Side-chain recognition between a nanobody and CyaY

The target is the iron donor protein CyaY from Pajaroellobacter abortibovis: MGRDMESIIYDRRVEDVFRRLDKGLEKVDCSLVDYNREEDVVKMTFRNGKQCVLNTRRAASQIWLAARAKGWHFSYDEASGQWIDGKHGRMELFSTIASIVQEESGLVLQWGE

The starting binder is a nanobody of 122 residues: QVQLVESGGGLVQAGGSLRLSCAASGRLFSNTWTGWFRQAPGKERDIVAAIINSGGSTYYADSVKGRFTISRDNAKNTVYLQMNSLKPEDTAVYYCNATRRDEETGERTNSWGQGTQVTVSS

The site centers on the target's N-terminal helix, which presents hydrophobic M5, I8 and I9 between acidic E6 and basic R12 and R13. Two more acids, D4 and E78, lie in loops. The binder, numbered sequentially rather than by an antibody scheme, covers the hydrophobic patch with W33, F37, I47, A50, Y59 and N97. Its CDR3 faces D4 and E6, and its CDR2 reaches E78. All structures and binding changes described here are computed predictions, not laboratory measurements. Each round mutates the running best, initially the starting binder, and is compared with it.

Round 1 tests R101G+R108Y, and predicted binding is essentially unchanged. Both CDR3 arginines originally form salt bridges with target E6, and R108 also pairs with D4. Glycine makes no lasting contact, tyrosine simply rests against D4, and binder S57 loses its hydrogen bond to target E78. The contacts do not explain why these losses cost so little, though exposed salt bridges often contribute modestly because water competes for the charges. The starting binder stays.

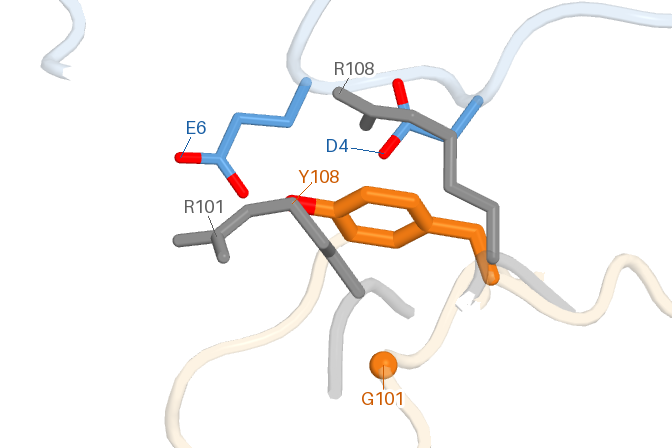
R101G+R108Y beside target D4 and E6, with the old binder laid onto the new pose; in the close-ups, old side chains are gray, new ones orange and target residues blue. These views use one predicted model apiece and draw its polar contacts as dashes; a bond that most other predictions lack is treated as absent in the text.

In round 2, I52T+N97D gives weaker predicted binding. Binder I52 lies against target E78 and N97 against M5, whereas the variant cannot be placed with confidence. Aspartate is about the size of asparagine, but it would bring a charge beside a methionine and close to the target's acids. That is a plausible penalty, although the smaller, more polar threonine may also matter.

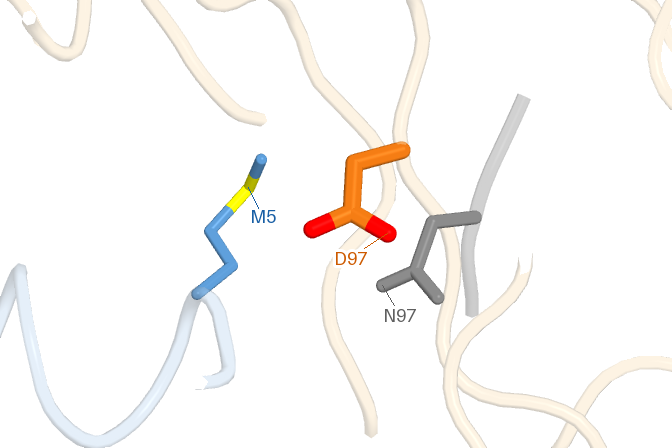
N97D next to target M5.

Round 3 combines N97D+T99P, and predicted binding is reduced. The original side chains touch target M5 and D4, respectively, and no reliable pose emerges without them. The shared aspartate is again a suspect, but proline removes a backbone hydrogen-bond donor and could itself distort the base of CDR3.

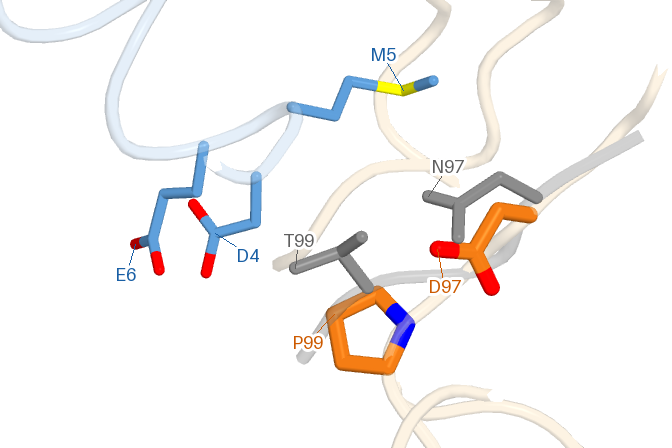
N97D+T99P near target D4, M5 and E6, with the variant laid onto the earlier design's pose.

With T34L+Y59D in round 4, predicted binding is weaker. Binder T34 only grazes target M5, while Y59 lies across I9 and R12 and hydrogen-bonds to the arginine. Aspartate might seem a natural partner for R12, but it cannot supply the ring's broad nonpolar surface. The variant's placement is uncertain, so this remains an inference.

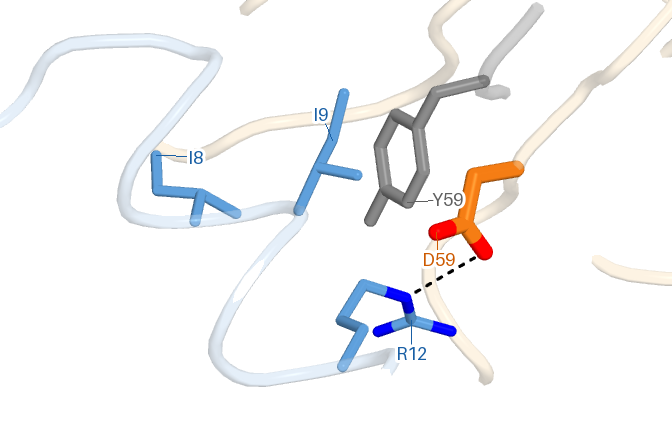
Y59D beside target I8, I9 and R12.

Round 5 tries T34F+Y59E, which also reduces predicted binding and leaves the pose unresolved. Glutamate reaches farther than aspartate, yet would still replace the aromatic cover over target I9 with a charge. Both of these rounds also enlarge binder residue 34, so crowding there is another possible cause.

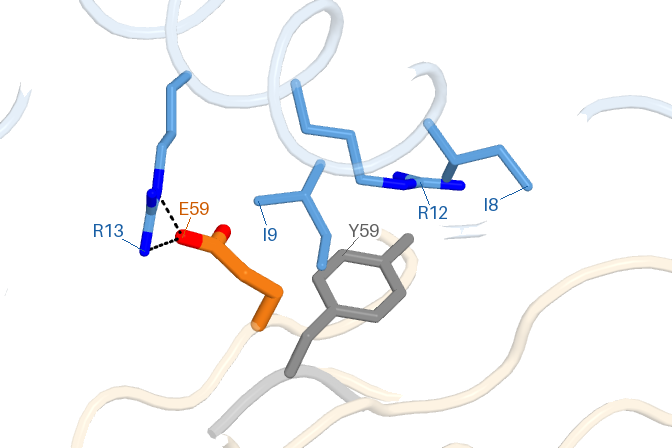
Y59E with target I8, I9, R12 and R13.

Round 6 introduces T99L+R108K, and predicted binding is much stronger. Leucine lies against target D4, as threonine did. Lysine retains the salt bridges to D4 and E6 while giving up arginine's hydrogen bond to the backbone of target R58. Elsewhere, binder Y59 extends its contact to I8, and W33 and R101 fit less closely against E6. Leucine may offer a better nonpolar surface beside the helix while lysine preserves the charge pairing, but the modest contact changes do not fully explain so large a gain. This pair becomes the running best.

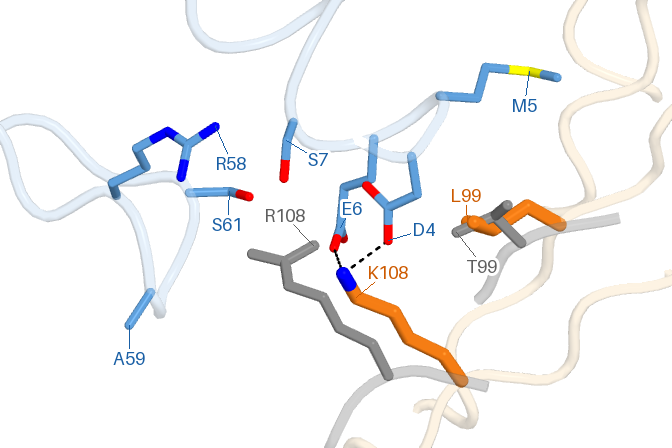
T99L+R108K among target D4, M5, E6, S7, R58, A59 and S61.

For T34L+K108H, in round 7, predicted binding is reduced. Leucine at binder position 34 still only brushes target M5. Histidine touches and hydrogen-bonds to D4, but this shorter, mostly neutral side chain forms neither of lysine's salt bridges. The binder also loses the hydrogen bond from S57 to target E78, and a new salt bridge between binder D46 and target R12 evidently does not compensate. Either mutation could be responsible.

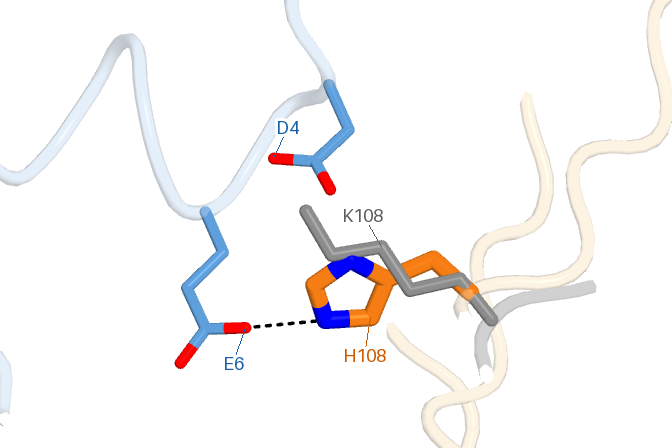
K108H beside target D4 and E6, with the old binder laid onto the new pose.

Round 8 makes I52L+S54N in CDR2, and the variant has weaker predicted binding. Isoleucine rests on target E78, whereas leucine makes no persistent contact, and position 54 stays clear of the target with either side chain. In CDR3, L99 loses touch with D4 and R101 loses its salt bridge to E6. Isoleucine's branching close to the backbone may help shape the binding surface in a way its isomer does not.

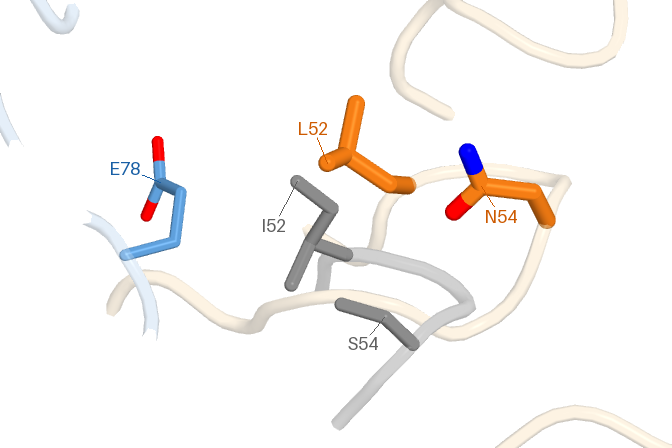
I52L+S54N near target E78.

Predicted binding is also reduced in round 9, with F29D+L99T. Binder residue 29 has no stable target contact before or after. The restored threonine lacks leucine's contact with target D4, and the salt bridge from binder R101 to E6 disappears. This supports a role for leucine in the round 6 gain, although the added negative charge in CDR1 prevents a clean assignment.

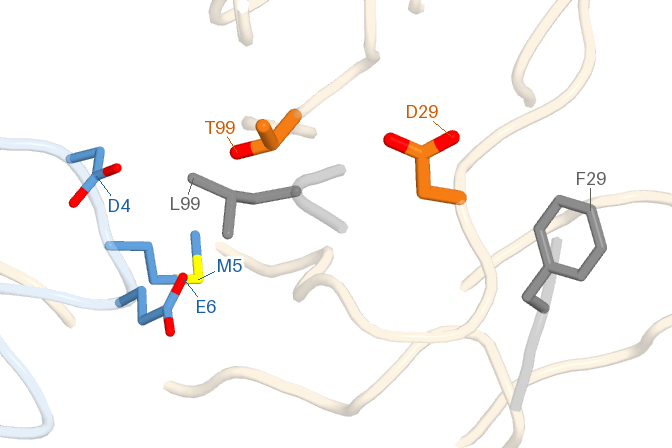
F29D+L99T with target D4, M5 and E6.

Round 10 tests Y59Q+N97E, and predicted binding is much weaker. The running best uses Y59 to cover target I8, I9 and R12, and N97 to touch M5, while the variant has no dependable pose. Even a neutral replacement for tyrosine gives up the ring, and glutamate would put a charge beside M5. Both changes plausibly disturb the hydrophobic center.

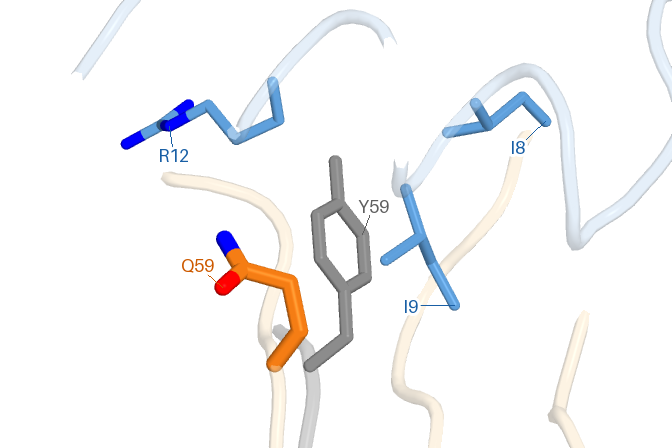
Y59Q beside target I8, I9 and R12, with the variant laid onto the earlier design's pose.

In round 11, A50S+K108N greatly reduces predicted binding. Binder A50 sits against target M5, and K108 pairs with D4 and E6. The variant cannot be positioned reliably, but serine would introduce a hydroxyl at a nonpolar contact, and asparagine would remove the positive charge facing the two acids.

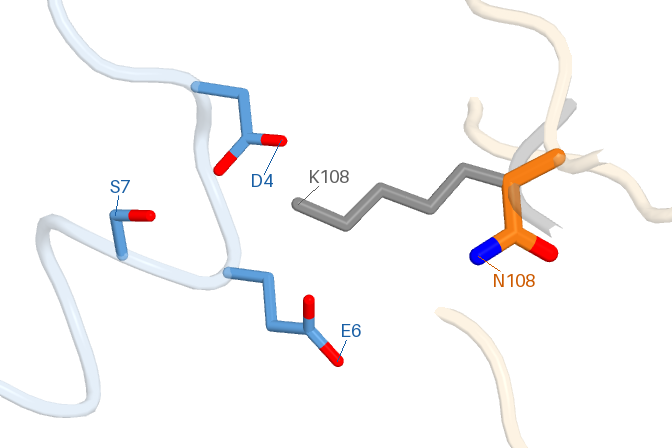
K108N near target D4, E6 and S7, with the variant laid onto the earlier design's pose.

Round 12 pairs W33M+K108N, with predicted binding about the same. Tryptophan contacts target M5 and I9, while methionine contacts M5 and E6, and binder I47 now reaches I9. Asparagine exchanges lysine's salt bridges for a hydrogen bond to D4. Since K108N is tolerated here, A50S becomes the likelier cause of the previous loss, unless methionine is compensating for the asparagine. The round 6 design remains the running best.

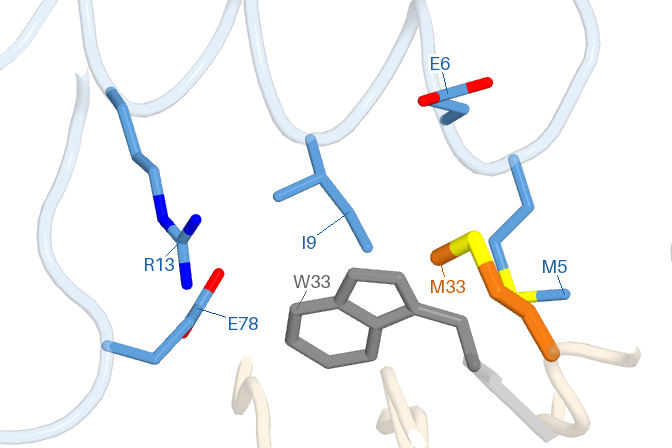
W33M among target M5, E6, I9, R13 and E78.

Round 13 brings G56A+S57G, and predicted binding is improved. Serine's hydrogen bond to target E78 disappears, and both new residues merely skim that glutamate. Binder W33 gains contacts with E6 and E78, and D46 pairs with R12, although that bridge also appears in weaker variants. The salt bridges from binder R101 to E6 and from K108 to D4 are lost. Moving the glycine may let CDR2 bend differently and bring the tryptophan closer to E78. Both mutations join the running best.

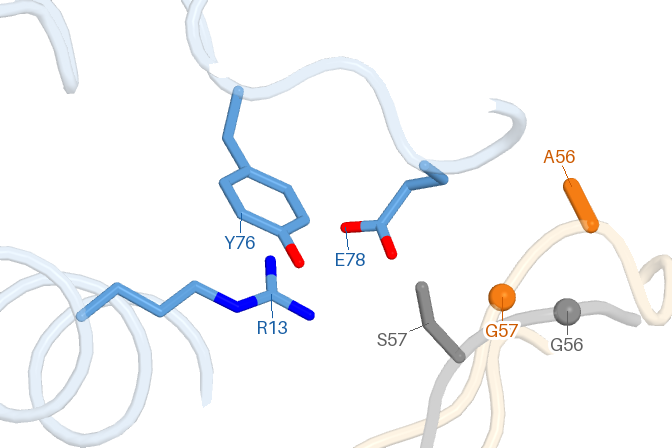
G56A+S57G near target R13, Y76 and E78.

With W33V+L99H in round 14, predicted binding is much weaker. Tryptophan spans target M5, E6, I9 and E78, but valine reaches only the first two. Histidine touches D4 and E6, where leucine has no steady contact in the running best, and the whole pose shifts. Valine may be too short to fill a space that methionine could occupy, though histidine may also drive the movement.

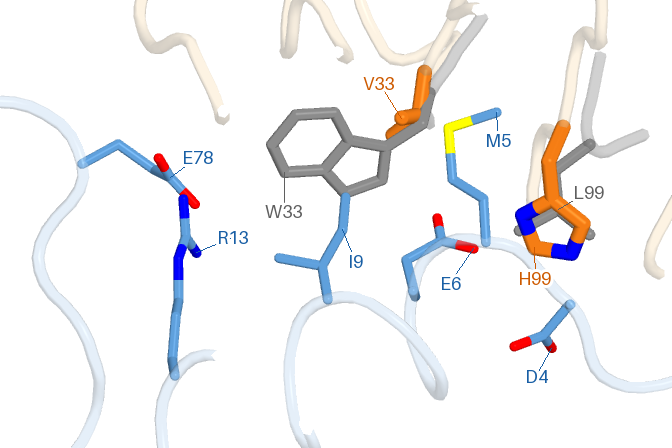
W33V+L99H with target D4, M5, E6, I9, R13 and E78.

Round 15 tries N97E+N110G and yields reduced predicted binding. Glutamate keeps asparagine's contact with target M5, while glycine loses the faint contacts of binder N110 with R3 and D4. The cost may come from holding a charge against methionine, or from added flexibility in CDR3.

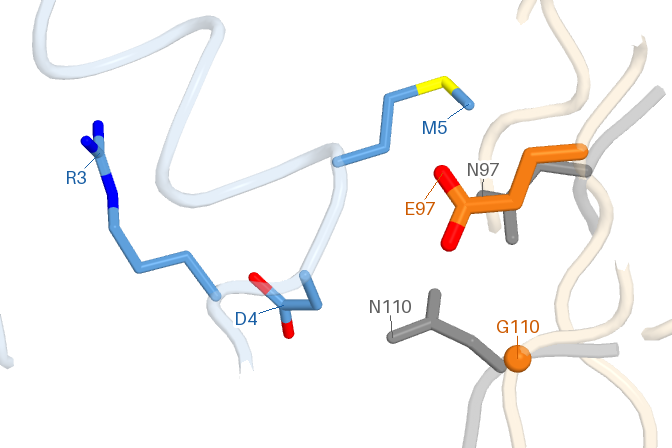
N97E+N110G beside target R3, D4 and M5.

For I52L+N97F, in round 16, predicted binding is greatly reduced. Leucine still touches target E78, phenylalanine still touches M5, and binder W112 gains a contact with M1, so the contacts alone do not account for the loss. Phenylalanine may be too bulky for this spot, though I52L also features in an earlier decline. A hydrophobic neighbor does not guarantee room for a large hydrophobic side chain.

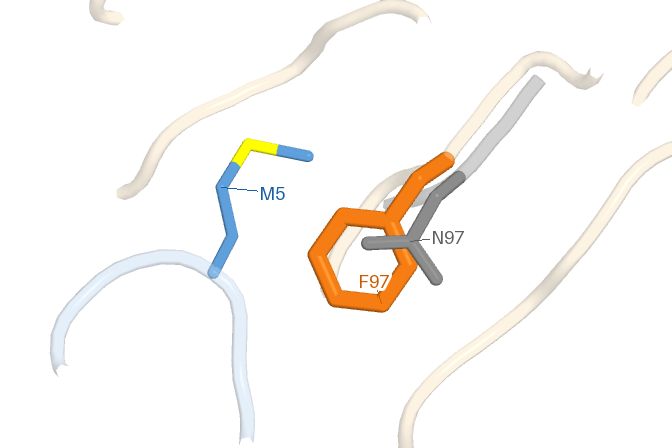
N97F next to target M5.

Round 17 tests F29S+N110S, and predicted binding is stronger. Binder residue 29 remains out of contact, and serine at 110 brushes target D4 but no longer R3. Binder R101 recovers its salt bridge to E6, and K108 again lies against D4 and pairs with it. The benefit appears indirect, perhaps because a smaller residue at 110 lets CDR3 settle against the acids, though a contribution from CDR1 cannot be excluded. Both mutations are kept.

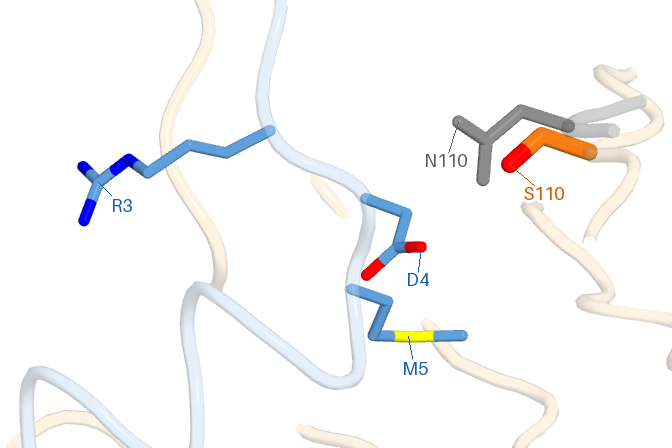
N110S near target R3, D4 and M5.

This design is the best overall, with a confidently modelled interface and much stronger predicted binding than the start. It carries F29S+G56A+S57G+T99L+R108K+N110S and has the sequence: QVQLVESGGGLVQAGGSLRLSCAASGRLSSNTWTGWFRQAPGKERDIVAAIINSGAGTYYADSVKGRFTISRDNAKNTVYLQMNSLKPEDTAVYYCNALRRDEETGEKTSSWGQGTQVTVSS

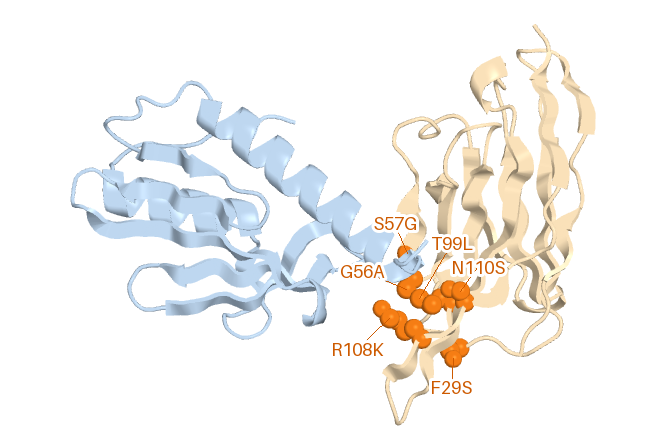
The final complex, with the target pale blue, the binder pale orange and the side chains that differ from the start shown as orange spheres.

The predictions favor a binder that covers target M5, I8 and I9 with a closely fitted nonpolar surface. Binder F37 and I47 supply much of it, together with a small alanine at 50, an aromatic ring at 59 and a large side chain at 33, where tryptophan reaches farthest and methionine appears tolerable. Around this center, the favored design sets L99 and positive charges at 101 and 108 against target D4 and E6, although those salt bridges can sometimes be lost at little predicted cost. On the other side, binder D46 pairs with target R12, the backbone of T58 hydrogen-bonds to R13, and I52 and W33 rest on E78 beside the favored A56 and G57.

Because the mutations come in pairs, the cautions are inferences. The predictions argue against an acidic or bulky residue at binder position 97, removing the ring at 59, shortening 33 to valine and adding a hydroxyl at 50. Enlarging T34 or replacing I52 likewise occurs only in designs with weaker predicted binding. The favored changes preserve the hydrophobic center and adjust the loops around it.